The target is the ribonuclease E inhibitor RraB from Bacteroidota.

Target sequence: MSQYITKESNNENIVEQKEMNGHTFSILIDKRYKEFEEVQLDFYFYSDDPVKLEKLAENLSSKGYEMDVVEESSSENEFVLDGTSIAINLSIENLNKWTTEMCNLGLSHDCEFSGWELEI

Starting nanobody binder, numbered sequentially along the chain: QVQLQESGGGLVQAGGSLRLSCAASGHTNGILPMGWFRQAPGKEREFVGAIVLGIDLTSYADSVKDRFTISRDNAKNTVYLEMNNLKPEDTAVYYCAARQFVIPDPYRPHRYTYWGQGTQVTVSS

A model of the two together, with the target as the first chain:
């Protein structure tokens, strides 16, 4: 199979995701949530091959995550996998730790962790 | 229900400038991440830039960086796309889009829930 992401691009993504976590966390605390509240995050991965995402979904399901079916994305030859996390205690430290783990798990399956969202 | 209305499109000579507007109405809750996309004939819809309402965080596609600027007027619930040094390659229908979630991935159109009907920008050589 062709390579979709690299170790280098994953390292850059981790940096970018942590930077975005800082901004997102501030908005959530300002508007709707309390620090240290238990939340479940919706998150998503992308890849160029649905089989890569399906195997990632099996791994995440075995860890207790709720996973959707793989779908086509907005772009040709791009697929997306959405899921809902296990309970996370809402702090910037926990978000950054979880984000890093998700990025690295994605790398091992050649899938890009694209972020998480929570309703505001 | 959020409704988006673009305006400000038109015909402009290469090197010229144009400002697009996107007015949001309906139940916005005051936080509305918004993005600009464009689609030229025969091409896929592509990301132009985005702004997260409330903190003025912006990002841009490489092809328009340093030429396009996104800004907003919170009092009017309106986001602007200021386009400078326009090129024929910028010719497209421009769409604004929005979603009532904090989105860390503004580049992908399928993440956006609400879309305007588009405004044509034509750049003549």
């Amino acid at each position: 199979m062709s390579q979709y992401i690299t170790k280098e691009s994953n390292n850059e993504n981790i940096v970018e995701q942590k930077e975005m976590n800082g901004h997102t966390f501030s908005i959530l605390i300002d508007k709707r949530y309390k620090e240290f509240e238990e939340v479940q995050l919706d998150f998503y991965f992308y890849s160029d091959d649905p089989v890569k995402l399906e195997k990632l979904a099996e791994n995440l399901s075995s860890k207790g995550y709720e996973m959707d079916v793989v779908e086509e994305s907005s772009s040709e030859n791009e697929f997306v996998l959405d899921g809902t996390s296990i309970a996370i205690n809402l702090s910037i430290e926990n978000l950054n730790k979880w984000t890093t783990e998700m990025c690295n798990l994605g790398l091992s399956h050649d899938c890009e962790f694209s972020g998480w969202e929570l309703e505001i | 229900q959020v409704q988006l209305q673009e305006s400000g499109g038109g015909l402009v000579q290469a090197g010229g400038s144009l400002r697009l507007s996107c007015a949001a109405s309906g139940h916005t809750n005051g936080i509305l991440p918004m993005g600009w996309f464009r689609q030229a004939p025969g091409k896929e819809r592509e990301f132009v830039g985005a702004i997260v309402l409330g903190i003025d965080l912006t990002s841009y596609a490489d092809s328009v960086k340093d030429r396009f600027t996104i800004s907003r007027d919170n009092a009017k619930n309106t986001v602007y796309l200021e386009m400078n040094n326009l090129k024929p390659e910028d010719t497209a229908v421009y769409y604004c889009a929005a979603r009532q979630f904090v989105i860390p991935d503004p580049y992908r159109p399928h993440r956006y829930t609400y879309w305007g009907q588009g405004t044509q920008v034509t750049v003549s050589s």

All structures and binding effects here are computed predictions, not measurements.

Q: Binder Phe101, in the CDR3 loop, rests against target Glu117, Leu118 and Glu119. Is p.Phe101Asp a predicted upgrade over the starting design?

A: No, it is a sideways move in the model, and the start remains the current lead. Asp101 gives up the ring's contacts but forms a backbone hydrogen bond with target Ile120, which may offset the loss.

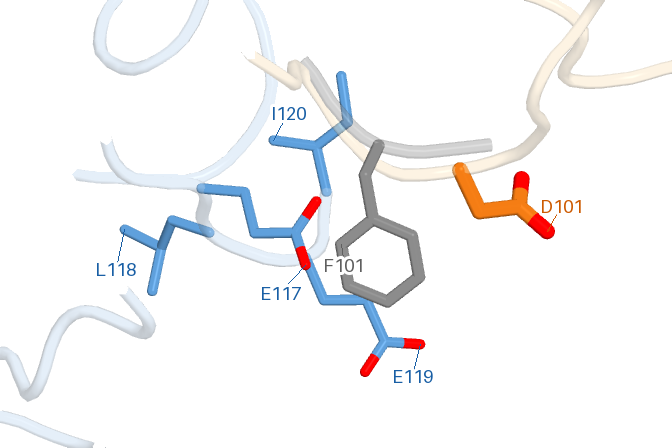
Binder p.Phe101Asp, with the old side chain gray, the new one orange, and target Glu117, Leu118, Glu119 and Ile120 blue. Throughout, dashed lines are the polar contacts of just the one model drawn; the text follows the consensus of the predictions, so the two can differ.

Q: Binder Leu57, in CDR2, touches target Met20. Would p.Leu57Val likely compromise the binder's hold?

A: Unlikely; the predicted hold stays about the same, and the mutation is not kept. Val57 meets target His23 instead, apparently trading one contact on the helix for a comparable one.

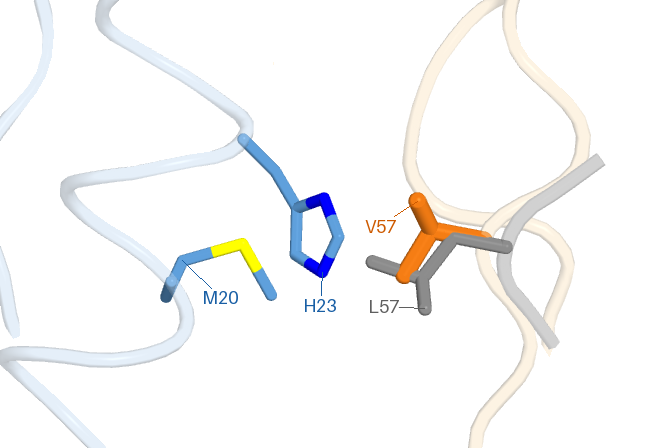
Binder p.Leu57Val beside target Met20 and His23.

Q: In CDR3, binder Arg99 forms a salt bridge with target Glu117, Ile103 has no steady partner, Pro104 touches target Gly115, and His110 contacts target Tyr46 and Val80. Does p.Arg99Ser/p.Ile103Met/p.Pro104Ser/p.His110Glu compromise predicted binding?

A: No, it is a predicted improvement, and this mutant becomes the current lead. Ser104 hydrogen-bonds to target Gln17 and pairs backbones with target Trp116, while Glu110 hydrogen-bonds to target Ser74. Binder Ser99 and Met103 make little or no contact. Replacing proline frees a backbone NH, which plausibly helps the loop pair with the target strand, though no single mutation can be credited.

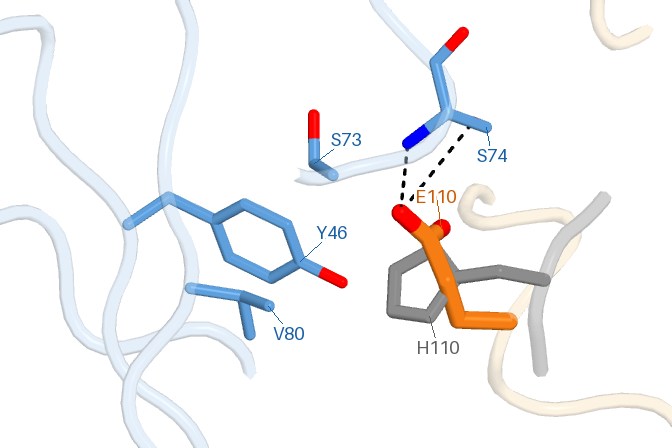
Binder p.His110Glu among target Tyr46, Ser73, Ser74 and Val80.

Q: Binder Val102 sits among target Thr24, Ile27, Leu28 and Ile120, with a backbone hydrogen bond to target Leu118. In which direction does p.Val102Leu push predicted binding?

A: Nowhere much; the prediction stays put, as does the current lead. Leu102 keeps the same partners, suggesting that this largely hydrophobic patch accepts either side chain.

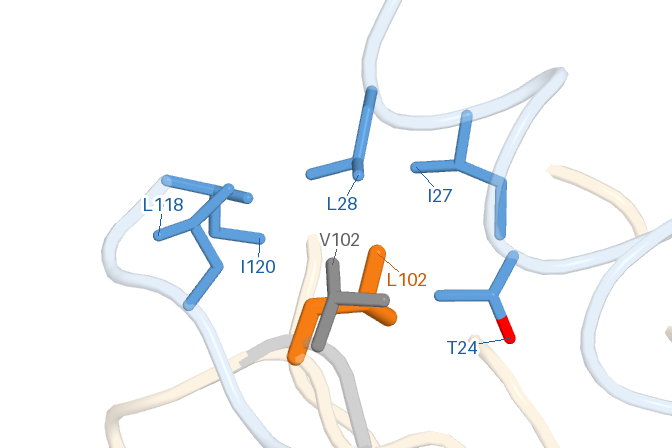
Binder p.Val102Leu among target Thr24, Ile27, Leu28, Leu118 and Ile120.

Q: Binder Phe101 lies along target Glu117 to Glu119, and Val102 occupies the hydrophobic patch. Binder Tyr107 hydrogen-bonds to target Glu16, and Arg111 contacts target Tyr44 and Tyr46. Is p.Phe101Val/p.Val102Leu/p.Tyr107Ser/p.Arg111Leu predicted to be stronger or weaker than the current lead?

A: Far weaker in the model, so it is dropped. Val101 touches only target Glu117, Leu102 loses target Ile120, and Ser107 and Leu111 lack their predecessors' hydrogen bonds. Losing polar anchors and packing together may explain the fall.

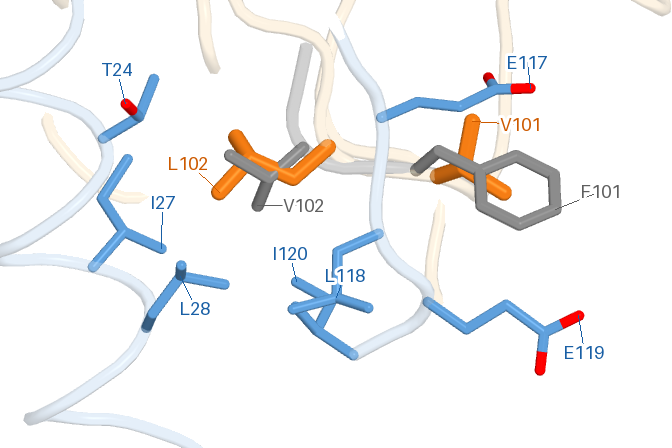
Binder p.Phe101Val/p.Val102Leu near target Thr24, Ile27, Leu28 and Glu117 to Ile120.

Q: Binder Leu57 touches target Met20 and His23, and Asp105 hydrogen-bonds to target Ser114. Can you tell me whether p.Leu57Tyr/p.Asp105Asn damages the modelled interface?

A: It does not; binding is predicted to benefit, and both mutations are carried forward. Tyr57 covers the same helix residues, while Asn105 adds a hydrogen bond to the backbone of target Ser114. The broader ring may help, as may an amide that donates hydrogen bonds and removes a negative charge near an acidic target.

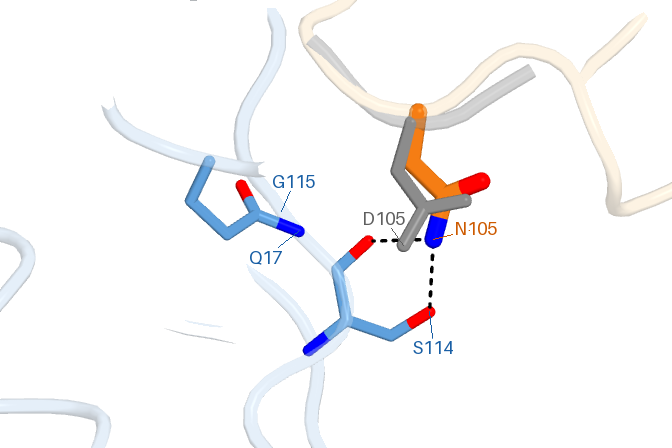
Binder p.Asp105Asn beside target Gln17, Ser114 and Gly115.

Q: Binder Arg108, in CDR3, leans on target Tyr46 and forms salt bridges with target Glu78 and Glu112. Is p.Arg108His a predicted upgrade over the current lead?

A: No, it is predicted to be a sideways move, and arginine stays. His108 keeps target Tyr46 and hydrogen-bonds to target Ser114, perhaps compensating for the lost salt bridges.

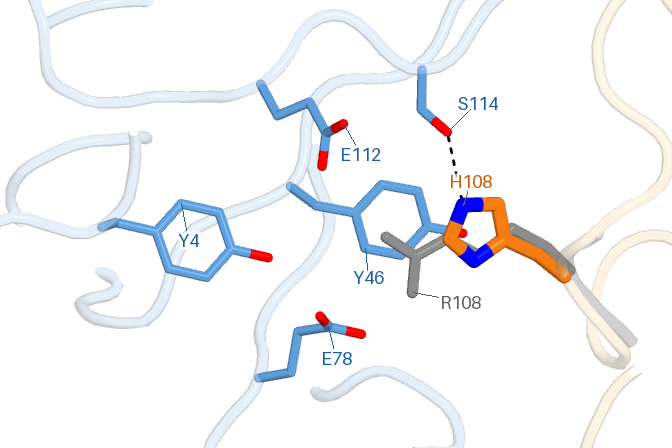
Binder p.Arg108His among target Tyr4, Tyr46, Glu78, Glu112 and Ser114.

Q: Binder Leu32, in CDR1, touches target Ile120, and Val102 now contacts target Thr24, Leu28, Trp116 and Ile120. Would p.Leu32Gln/p.Val102Leu likely compromise the hold?

A: Unlikely; the hold is predicted to tighten, making this the current lead. Gln32 retains target Ile120, and Leu102 reaches target Ile27 in place of Trp116. Since p.Val102Leu alone is neutral in an earlier background, the gain may depend on glutamine or on the combination. The contacts do not settle it.

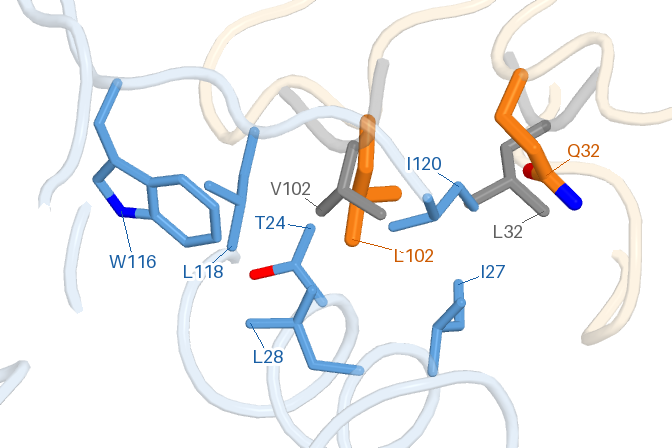
Binder p.Leu32Gln/p.Val102Leu near target Thr24, Ile27, Leu28, Trp116 and Ile120.

Q: Binder Gln32 touches target Ile120, and Ser104 hydrogen-bonds to target Gln17 and the Trp116 backbone. Does p.Gln32Met/p.Ser104Asp compromise predicted binding?

A: Yes, it severely compromises predicted binding and is discarded. Met32 makes no lasting contact, while Asp104 holds target Trp116 but loses Gln17. A charge may be costly in this snug site, although either mutation could contribute.

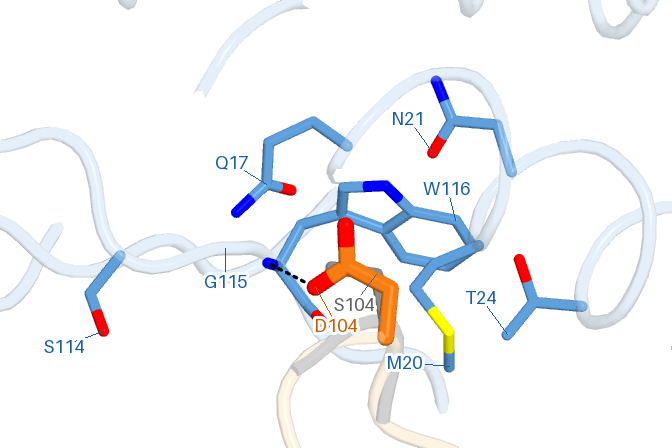
Binder p.Ser104Asp near target Gln17, Met20, Gly115 and Trp116.

Q: Binder Tyr57 now hydrogen-bonds to target Glu19 besides covering Met20 and His23, and binder Ser104 links target Gln17 and Trp116. In which direction does p.Tyr57Asn/p.Ser104Val push predicted binding?

A: Steeply downward in the model, so the current lead stands. Asn57 only grazes target His23, and Val104 has no stable partner. Valine is branched and lacks a hydroxyl, which may disrupt strand pairing while the smaller asparagine uncovers the helix.

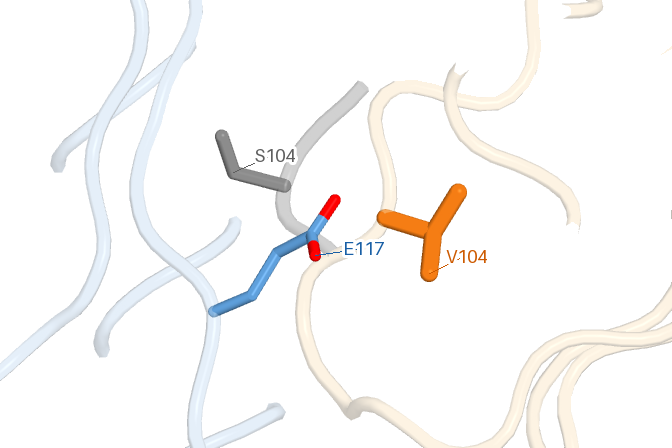
Binder p.Ser104Val near target Glu117, with the old binder laid onto the new pose.

Q: Binder Ser104 again starts out bonded to target Gln17 and Trp116. Can you tell me whether p.Ser104Asp alone damages the modelled interface?

A: Yes, binding is expected to suffer, and serine stays. Asp104 keeps the backbone pairing and gains contacts with target Gly115 and Trp116, but loses the bond to target Gln17. Stripping water from a carboxylate may cost more than those contacts repay. The decline is milder than with p.Gln32Met included, suggesting that methionine adds its own penalty there.

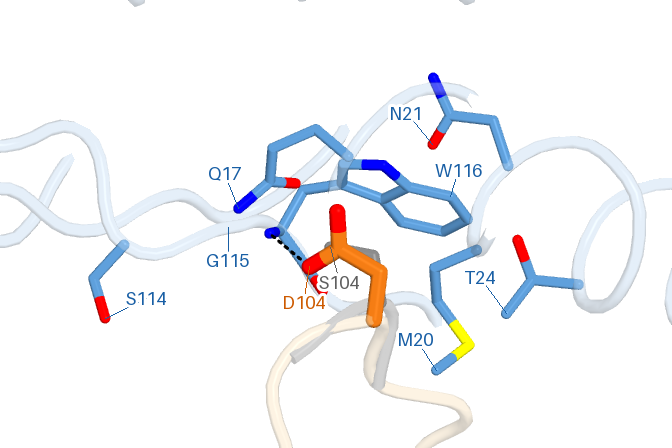
Binder p.Ser104Asp among target Gln17, Asn21, Gly115 and Trp116.

Q: Binder Tyr57 engages target Glu19, Met20 and His23, while Ser104 pairs with target Trp116. Is p.Tyr57Phe/p.Ser104Tyr a predicted upgrade?

A: No, it is a large predicted downgrade and is not kept. Phe57 loses steady contact, Tyr104 merely brushes target Trp116, and binder Leu102 loses its backbone bond to target Leu118. A bulky ring at 104 probably displaces the loop, though the missing hydroxyl at 57 may also matter.

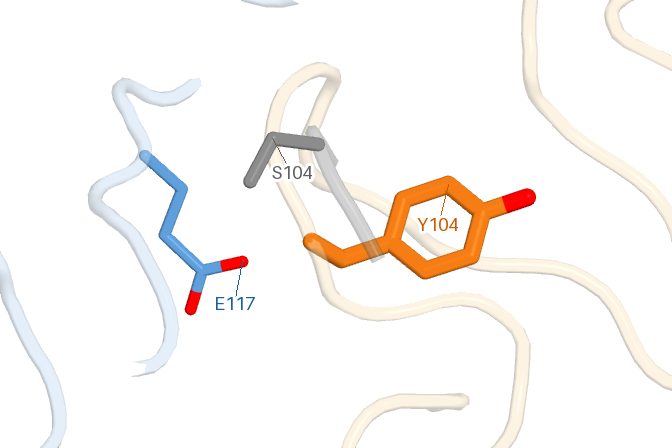
Binder p.Ser104Tyr near target Glu117, with the old binder laid onto the new pose.

Q: Binder Ser104 bonds to target Gln17 and Trp116, while Arg111 touches target Tyr44 and forms a salt bridge with target Asp82. Would p.Ser104Met/p.Arg111Leu likely compromise the hold?

A: Yes, the predicted hold is far weaker, and the current lead stays. The mutant cannot be placed reliably on the target, so its contacts are unknown. Crowding at 104 and loss of the charge at 111 are plausible causes.

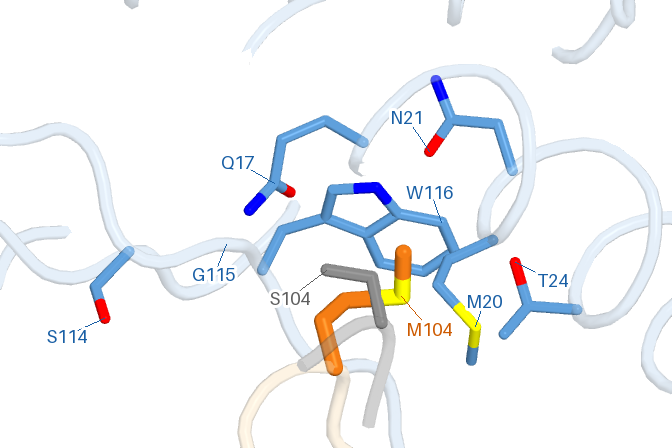
Binder p.Ser104Met with target Gln17, Met20, Gly115 and Trp116.

Q: Binder Val52, in CDR2, only just reaches target Met20 and Ile27. Does p.Val52Leu compromise predicted binding?

A: No, it is a predicted improvement and joins the current lead. Leu52 settles against both residues. Its extra carbon probably closes a gap over the hydrophobic face of the helix.

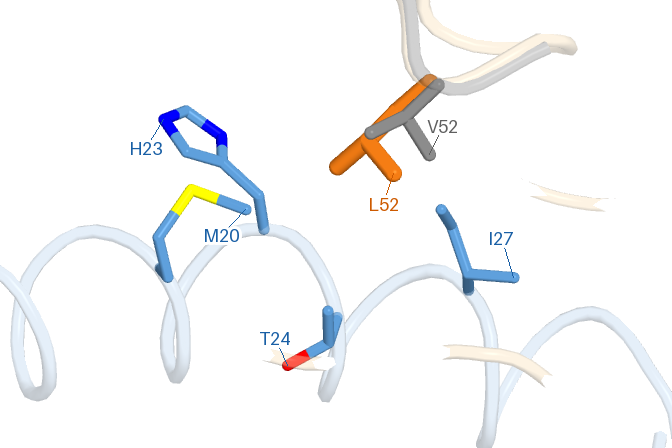
Binder p.Val52Leu beside target Met20, His23, Thr24 and Ile27.

Q: Binder Phe101 lies along target Glu117, Leu118 and Glu119. In which direction does p.Phe101Val push predicted binding?

A: Neither way; the prediction is about level, and phenylalanine is retained. Val101 still touches target Glu117 and Leu118. As with aspartate earlier, the ring appears dispensable.

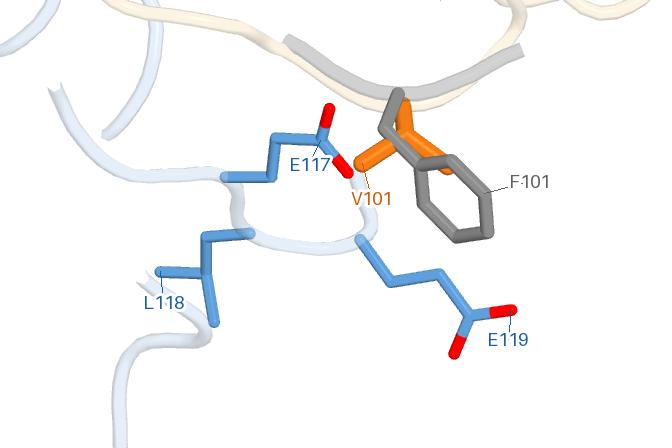
Binder p.Phe101Val beside target Glu117, Leu118 and Glu119.

Q: Binder Gly30 (CDR1) and Leu53 (CDR2) skim target Ile120 and Ile27, respectively. Binder Leu102 fills the hydrophobic patch, and Arg108 pairs with target Glu78 and Glu112. Is p.Gly30Lys/p.Leu53Pro/p.Leu102Asn/p.Arg108Gln predicted to be stronger or weaker than the current lead?

A: Much weaker by prediction, and it is set aside. No dependable bound structure emerges. A polar amide in the hydrophobic patch, a proline constraining CDR2 and lost salt bridges could all contribute, but none is isolated.

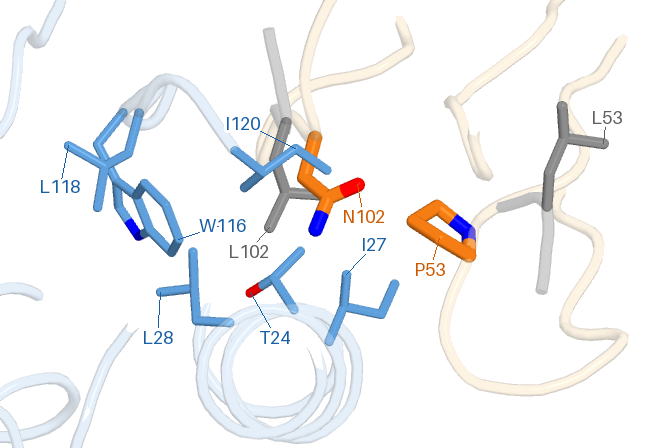
Binder p.Leu53Pro/p.Leu102Asn, laid onto the earlier design's pose, near target Thr24, Ile27, Leu28 and Ile120.

Q: Binder Tyr57 contacts target Glu19, Met20 and His23, and Arg111 engages target Tyr44, Tyr46 and Asp82. Can you tell me whether p.Tyr57Asn/p.Arg111Met damages the modelled interface?

A: Yes, binding is expected to suffer greatly, and neither mutation is kept. Asn57 retains only target His23, now with a hydrogen bond, and Met111 only target Tyr44. Methionine offers arginine's greasy stem without its charged, hydrogen-bonding tip, so losses at both sites may add up.

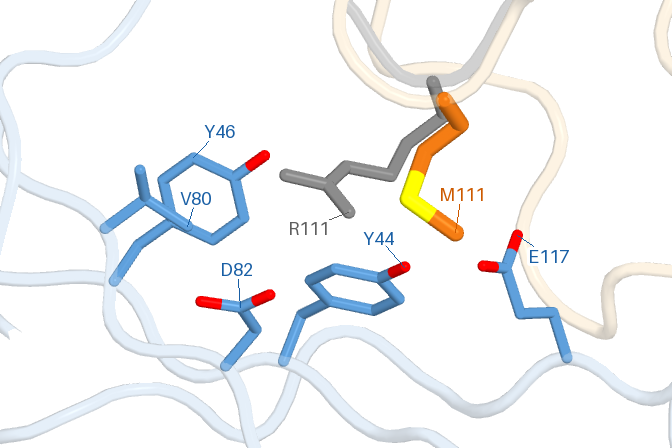
Binder p.Arg111Met among target Tyr44, Tyr46, Val80, Asp82 and Glu117.

Q: Binder Gln32 touches target Ile120. In CDR2, Leu53 grazes target Ile27, Ile55 rests on target His23 and Ile27, and Tyr57 engages target Glu19, Met20 and His23. Is p.Gln32Arg/p.Leu53Ile/p.Ile55Pro/p.Tyr57Arg a predicted upgrade?

A: No, it is a major predicted downgrade, and the current lead stands. Ile53 meets target Ile27, but binder Leu52 loses that contact, and binder Arg32, Pro55 and Arg57 find no steady partners. CDR2 probably no longer fits the helix.

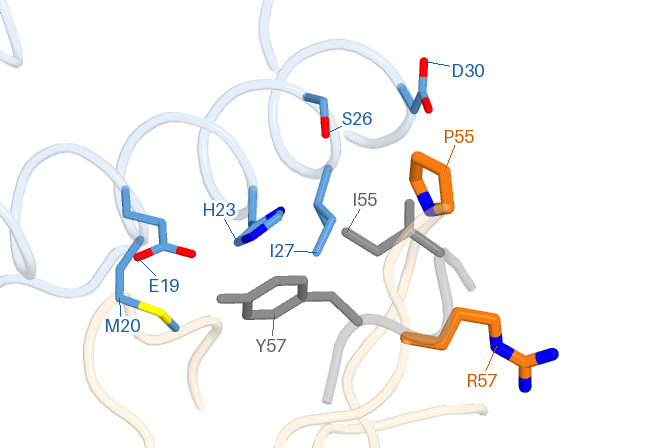
Binder p.Ile55Pro/p.Tyr57Arg near target Glu19, Met20, His23 and Ile27.

The best design overall is the lead that follows p.Val52Leu. It carries p.Leu32Gln/p.Val52Leu/p.Leu57Tyr/p.Arg99Ser/p.Val102Leu/p.Ile103Met/p.Pro104Ser/p.Asp105Asn/p.His110Glu and is predicted to bind far better than the start, with a confidently modelled interface.

Final sequence: QVQLQESGGGLVQAGGSLRLSCAASGHTNGIQPMGWFRQAPGKEREFVGAILLGIDYTSYADSVKDRFTISRDNAKNTVYLEMNNLKPEDTAVYYCAASQFLMSNPYRPERYTYWGQGTQVTVSS

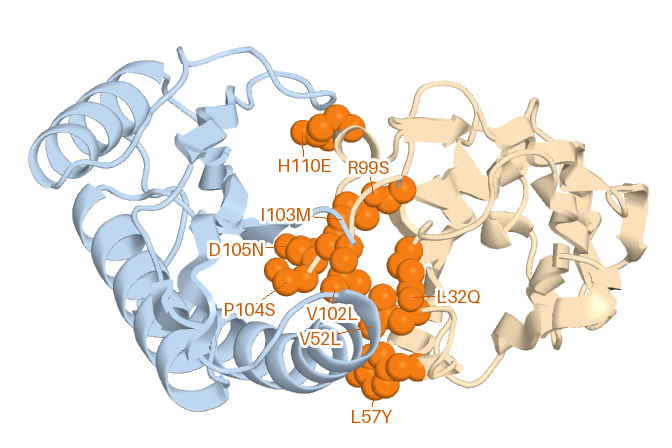
The final complex, with the target pale blue, the binder pale orange, and side chains that differ from the start as orange spheres.

Against the target's helix, the predictions favor hydrophobic coverage. Binder Leu52, Ile55 and Tyr57 cover target Met20, His23 and Ile27, with the tyrosine also hydrogen-bonding to target Glu19. Leucine or valine at binder position 102 suits the patch formed by target Thr24, Ile27, Leu28 and Ile120. Of the gains, only that from Leu52 is traced to a single mutation.

Along the target's strands and nearby loops, the predictions favor polar partners. Small, neutral Ser104 pairs with target Trp116, Asn105 bonds to target Ser114, Glu110 to target Tyr46 and Ser74, and Arg111 to target Tyr46 and Asp82. Binder position 101 tolerates aspartate or valine, and 108 tolerates histidine.

The predictions argue against aspartate at binder position 104. They also disfavor mutants with bulky or hydrophobic residues there, a polar residue at 102, prolines in CDR2, or replacements for Tyr57 or Arg111, although those warnings rest on mutations made in combination.